Scientist: What is the target, and where does the binder sit on it?

Colleague: It is the gliding motility lipoprotein GldH from a Bacteroidales bacterium. Our 90-residue minibinder is modelled against its strands and neighbouring loops. All structures and binding changes here are computed, not measured in the lab.

Scientist: The target sequence is: MFLKNHKWFFAVLASLLFLHTGCSAPSSAQRELVVPAVWEKGHKLTLQLSLPQLNTRYCVFLDLRVSKEYPYDYLSVVLTYAPEALSSARGQPSTDTLWLPLLPQQALRSGQFLDYRLPVNTDGIWASDSVFYWQMEHNMPQASLRGLLKAGILMKMQENGEK

The starting binder is: SRYMLFRGSDGAIYLITEEGELYELKAPPEAAEQLSPDSPVYRYMMIRKAARRALRKLKRRAKKEGSPELKRVYREAKRNFRRNRFRLRR

The predicted pose of the binder on its target:
Amino acid sequence: MFLKNHKWFFAVLASLLFLHTGCSAPSSAQRELVVPAVWEKGHKLTLQLSLPQLNTRYCVFLDLRVSKEYPYDYLSVVLTYAPEALSSARGQPSTDTLWLPLLPQQALRSGQFLDYRLPVNTDGIWASDSVFYWQMEHNMPQASLRGLLKAGILMKMQENGEK
Amino acid sequence: SRYMLFRGSDGAIYLITEEGELYELKAPPEAAEQLSPDSPVYRYMMIRKAARRALRKLKRRAKKEGSPELKRVYREAKRNFRRNRFRLRR
Repeated sequence: MFLKNHKWFFAVLASLLFLHTGCSAPSSAQRELVVPAVWEKGHKLTLQLSLPQLNTRYCVFLDLRVSKEYPYDYLSVVLTYAPEALSSARGQPSTDTLWLPLLPQQALRSGQFLDYRLPVNTDGIWASDSVFYWQMEHNMPQASLRGLLKAGILMKMQENGEK
Repeated sequence: SRYMLFRGSDGAIYLITEEGELYELKAPPEAAEQLSPDSPVYRYMMIRKAARRALRKLKRRAKKEGSPELKRVYREAKRNFRRNRFRLRR
């Protein structure tokens, strides 16, 4: 009798403590894909991201995994993005041409390749739609590009006061 | 972590760090043809004040070392900055 009430008290208290620790809401969306071993100019890599929250700004990063045989200290890309509901009157896709330094001191280390997280848009993109499409094509002068292993987009909720 | 990128008259692509370090980027031979010498490639790279400070540091290093090449690159970087400084964030 007294012991059964004690068990329910601890069960209730444990439930309250669990609620107070809370589950962190997702604050980012990330997607990546394998880059073709030979990436032809004009070949668009397509990524779809589902955003965790609307009516907020997302900073955008490009995630790259680069082979150590990649011979250049930069990558130029054309990024195109649009929300899924693009058919609005002002729903033209956004396009940006980027020149991204790939210096060794900015890499995240791994054993046989270099990982980069490159800021693409730190001012933020306002998210009024829960799904965004991204397309990427290389903008290097060669027709065929080798040495990229993975490419991805990270959209991270902008922190307060970040500009 | 922020950079100034520009095309030199020699066709090379240069990077200047906030610390005034200069790198010539390894690039394919045809890369310079994709860049206008007058167009910036440094969107989201460096704020205007930081770019100005980085150029002053590069100037001092060019004088100290007495390198004609470094002096030329400094002059070209300064010209590019003057043409494009209002495209940099404050």

What touches what?

Colleague: Binder L5, I13, Q34, L35 and V41 surround target W99, and binder Y3 and L15 rest on target P101. The binder's K26 backbone hydrogen-bonds to target D73, while its P28 nestles among target Y72, Y74, M140, P141 and Q142.

Scientist: Does the Y44N/K49R/N80F variant outperform the start?

Colleague: Yes, it is predicted to, and becomes our reference, the design we build on. Binder Y44 had no stable contact, whereas the smaller, polar N44 hydrogen-bonds to the target's T97 backbone and touches its L98. Binder L25 and P40 also gain target Y74 and T97, respectively. R49 and F80 make no lasting contact, so N44 is the likeliest contributor, though it is not isolated.

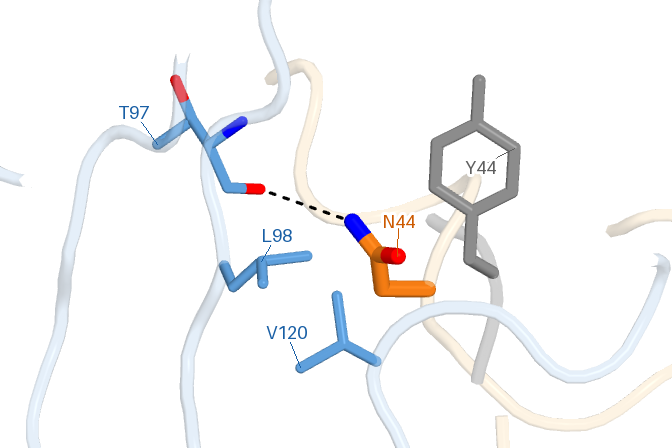
Y44N near target T97, L98 and V120, with the old side chain gray, the new one orange and target residues blue. Here and below, any dashes link polar atoms that lie close in one sampled model; only those that persist from model to model count as bonds in the text.

Scientist: Describe the change in predicted affinity from V41N/R43P.

Colleague: Predicted affinity falls. Binder V41 leaned on target W99, but N41 only grazes T97. Binder P43 touches target L98 but cannot keep arginine's salt bridge to D96. The binder's P40 and N44 contacts go too, suggesting that the whole loop is disturbed.

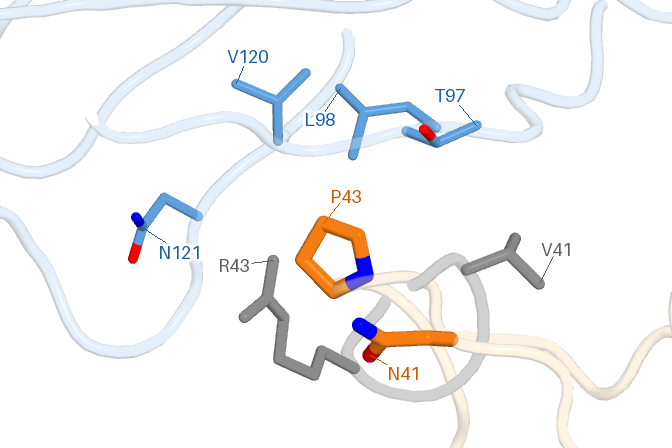
R43P and V41N with target T97, L98, V120 and N121.

Scientist: Before I order Y3F/P28A, does it hurt binding?

Colleague: Yes, predicted binding suffers badly, and the variant cannot be placed reliably. Phenylalanine lacks the hydroxyl of binder Y3, which hydrogen-bonded to the target's W99 backbone. Alanine offers less surface than P28 did to target Y72, Y74, M140 and P141. Either loss could matter.

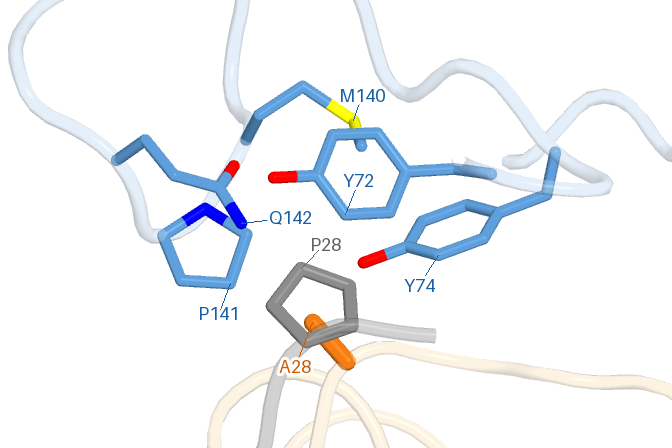
P28A with target Y72, Y74, M140, P141 and Q142.

Scientist: Is it correct to say that L5P/S9L/D10G outperforms the reference?

Colleague: Correct, as predicted binding goes, and it becomes the reference. Binder P5 lies against target W99 as leucine did, and positions 9 and 10 have no stable contact before or after. Binder V41 gains target T97, yet binder Y3 and Y23 lose their hydrogen bonds. The contacts don't explain the gain.

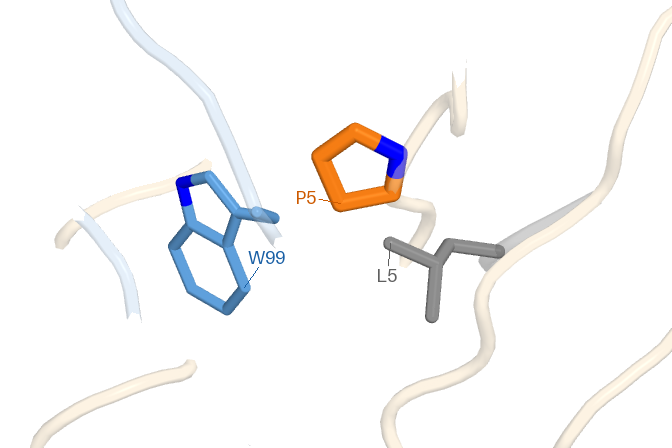
L5P with target W99.

Scientist: How does predicted affinity change with Y3F/K26R/E33K?

Colleague: It falls sharply, leaving no trustworthy pose. Binder Y3 sat on target P101, binder K26 held target D73 through a backbone hydrogen bond, and E33 had no regular partner. Two edits are conservative and one reverses a charge, but their effects cannot be separated.

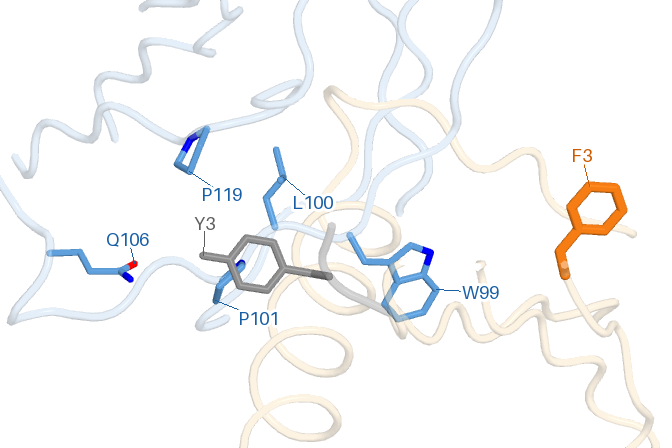
Y3F with target W99, L100, P101, Q106 and P119.

Scientist: Before Y3D/P5R goes on the order sheet, does it hurt?

Colleague: Yes, modelled binding suffers greatly, with no dependable placement. Binder Y3 and P5 covered target P101 and W99, respectively. Charged side chains probably suit that nonpolar surface poorly.

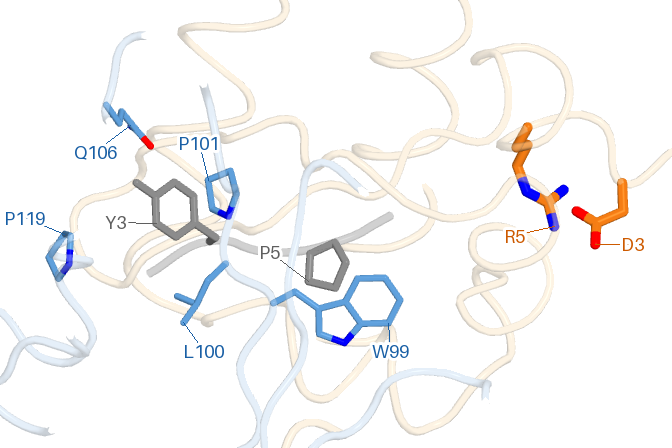
Y3D and P5R with target W99, L100, P101, Q106 and P119.

Scientist: Does P5K/Y23F/L25V outperform the reference?

Colleague: No, it is predicted to underperform by far. Binder K5 still meets target W99, F23 keeps target L103 and adds Q105, and V25 keeps target Y74 and W99 and adds D73. Binder Q34 leaves W99. A charge beside the tryptophan may be costly, but these contacts hardly explain so large a drop.

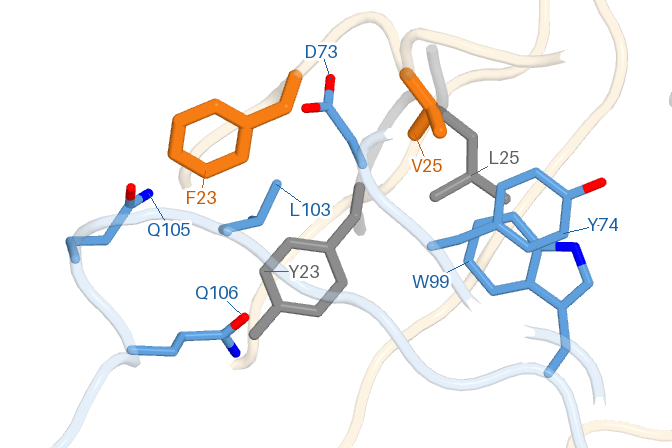
L25V and Y23F with target D73, Y74, W99, L103, Q105 and Q106.

Scientist: What happens to predicted affinity with R2F/P5G/E24H?

Colleague: It falls steeply, and the binder shifts. Its F2 loses arginine's salt bridge to target D96, and G5, lacking a side chain, loses target W99. Binder H24 only brushes target D73, as glutamate did. Losing both a charge pair and nonpolar packing plausibly loosens this end of the binder.

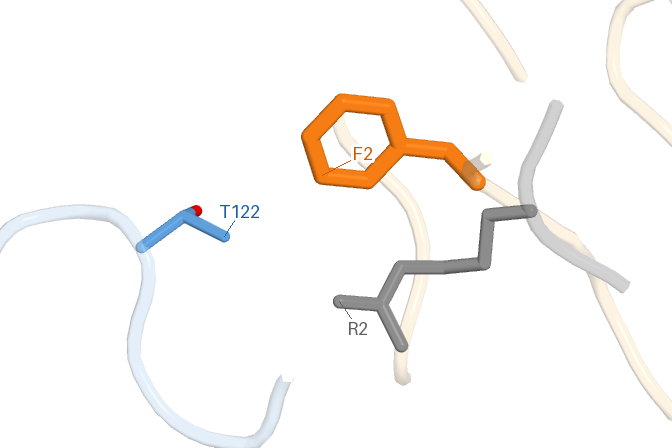
R2F with target T122.

Scientist: Would ordering Y3F/E24P/A27V cost me binding?

Colleague: Yes, predicted binding suffers. Binder F3 keeps target P101 and adds P119, P24 still skims target D73, and V27 stays on target Y74. Binder L15 and M46 even gain contacts, so the cause is unclear. Phenylalanine at position 3 can evidently still give a modelled complex.

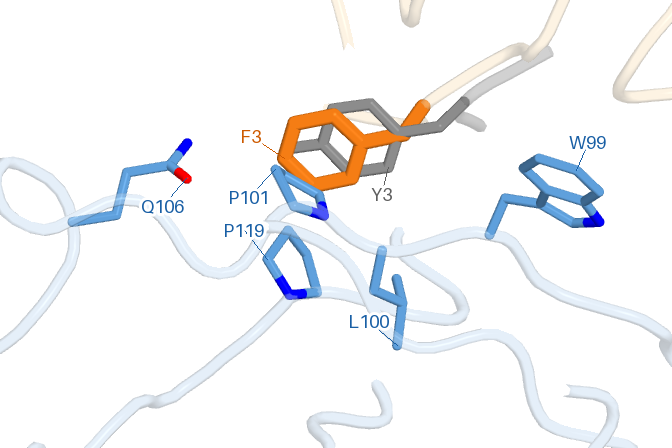
Y3F with target W99, L100, P101, Q106 and P119.

Scientist: Is it fair to say that A31F/Q34T beats the reference?

Colleague: No, it is predicted to do far worse. Binder F31 presses on target Y74 and P141, which alanine only grazed. But the shorter T34 loses glutamine's hydrogen bond to the target's N139 backbone and its contact with W99. Binder P28 also leaves target Y74, and binder L35 leaves W99, perhaps because the bulky ring displaces its neighbours.

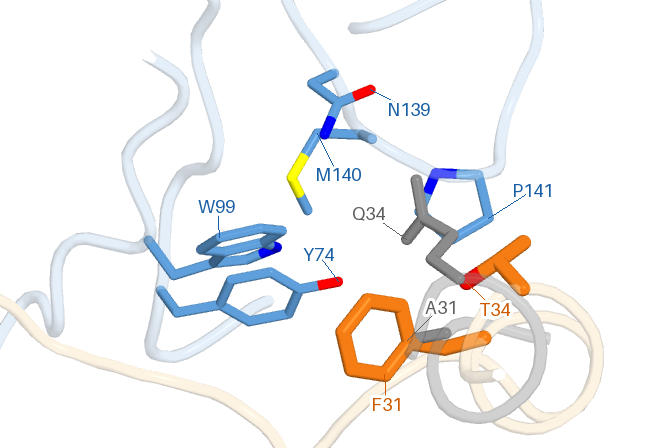
A31F and Q34T with target Y74, W99, N139, M140 and P141.

Scientist: Describe the effect of R7P/R89P on predicted affinity.

Colleague: It rises, and this becomes the reference. Neither position holds the target just before or after the edits. Elsewhere, binder Y3 and Y23 regain hydrogen bonds to the target's W99 backbone and Q105, and binder M46 reaches target P119, while some other packing is lost. The benefit seems indirect, possibly from proline restricting the backbone.

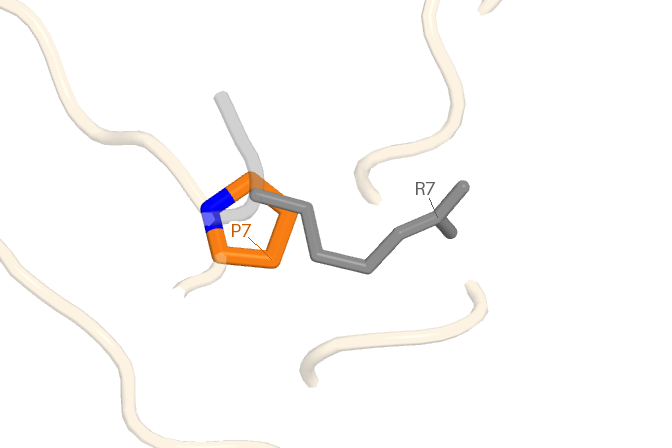
R7P, with no target residue near enough to draw.

Scientist: Before I order L25H/E30T/P40V, does it hurt?

Colleague: Yes, computed binding suffers severely, and no reliable pose emerges. Binder L25 touched target D73 and W99, E30 touched target P141, and P40 touched target T97. A polar histidine beside W99, or a looser loop without proline, could be responsible.

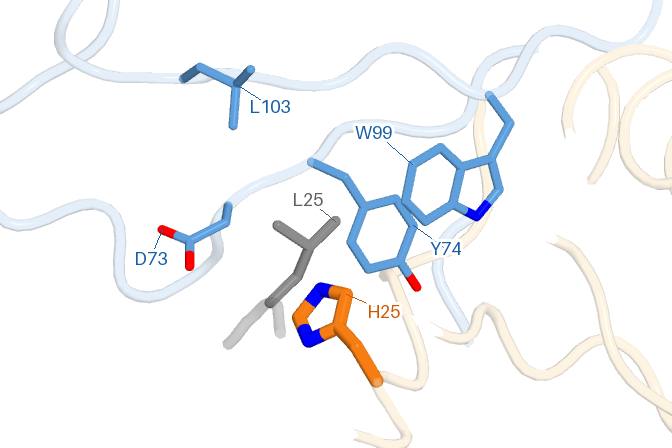
L25H with target D73, Y74, W99 and L103.

Scientist: Does Y3W/N44F outperform the reference?

Colleague: No, it underperforms in the prediction. Binder W3 spreads over target L100, P101 and P119 but loses tyrosine's hydrogen bond to W99. Binder N44 was only brushing target T97 and L98, while F44 meets the charged D96, an unpromising partner. Binder R2 gains a salt bridge there, but Y23 loses its hydrogen bond. The new contacts apparently don't repay the losses.

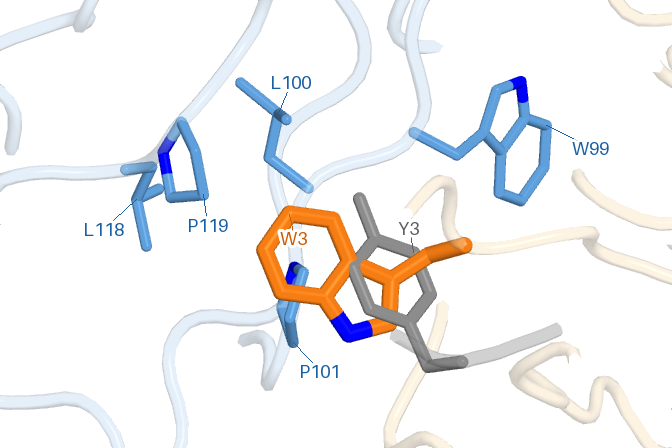
Y3W with target W99, L100, P101, L118 and P119.

Scientist: How does predicted affinity respond to P5L/L35I/R49K?

Colleague: It falls a long way. Binder L5 and I35 both keep target W99. However, R49 forms a salt bridge with target D123 in the reference, and K49 doesn't. Binder M46, on the same helix, loses target P119 and V120. Arginine's longer reach may secure that helix, though the other edits could share the blame.

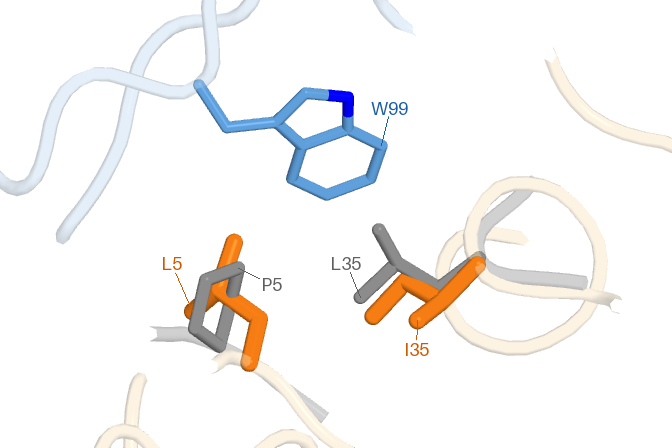
P5L and L35I with target W99.

Scientist: Before L15M/E30I goes on the order sheet, does it hurt?

Colleague: Yes, binding is expected to suffer heavily, and the placement becomes uncertain. Binder L15 rested on target P101, and binder E30 on target P141. Flexible methionine may fit less snugly, or branched isoleucine may distort the loop, but the contacts cannot tell us.

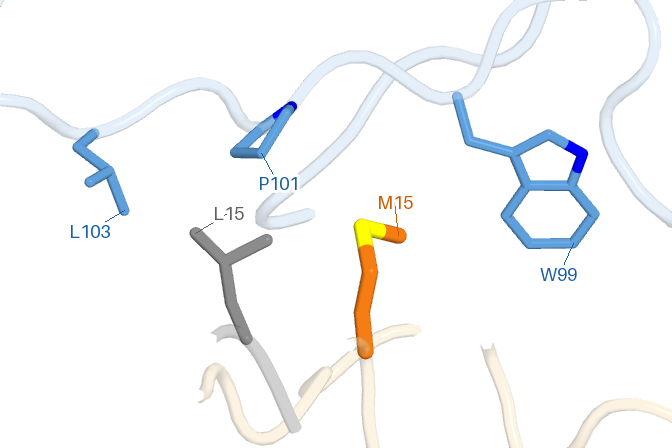
L15M with target W99, P101 and L103.

Scientist: Which design comes out best overall?

Colleague: The one carrying Y44N/K49R/N80F, L5P/S9L/D10G and R7P/R89P. It is predicted to bind far better than the start, with a confidently modelled interface.

Its sequence is: SRYMPFPGLGGAIYLITEEGELYELKAPPEAAEQLSPDSPVYRNMMIRRAARRALRKLKRRAKKEGSPELKRVYREAKRFFRRNRFRLPR

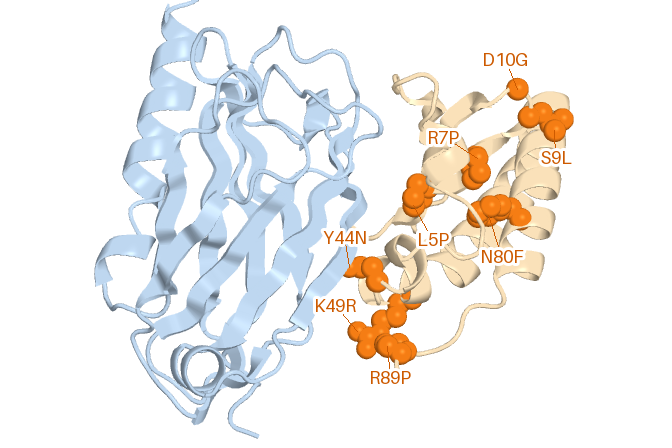
The final complex, with the target pale blue, the binder pale orange and side chains that differ from the start as orange spheres.

Scientist: So what does this target want from a binder?

Colleague: The predictions favor nonpolar side chains around target W99, supplied by binder P5, I13, L25, L35 and V41, with Y3 and L15 covering target P101. They favor a compact binder loop, with A27, P28 and A31 against target Y74 and the K26 backbone paired with target D73.

Polar links border that packing: binder Y3 to the target's W99 backbone, Y23 to target Q105, Q34 to the target's N139 backbone, and R49 to target D123.

They argue against charge or glycine at binder position 5, polar replacements beside target W99, and trading hydrogen bonds for bulk. Every variant replacing binder Y3 or E30 fares worse. Since all edits come in groups, these preferences remain inferences.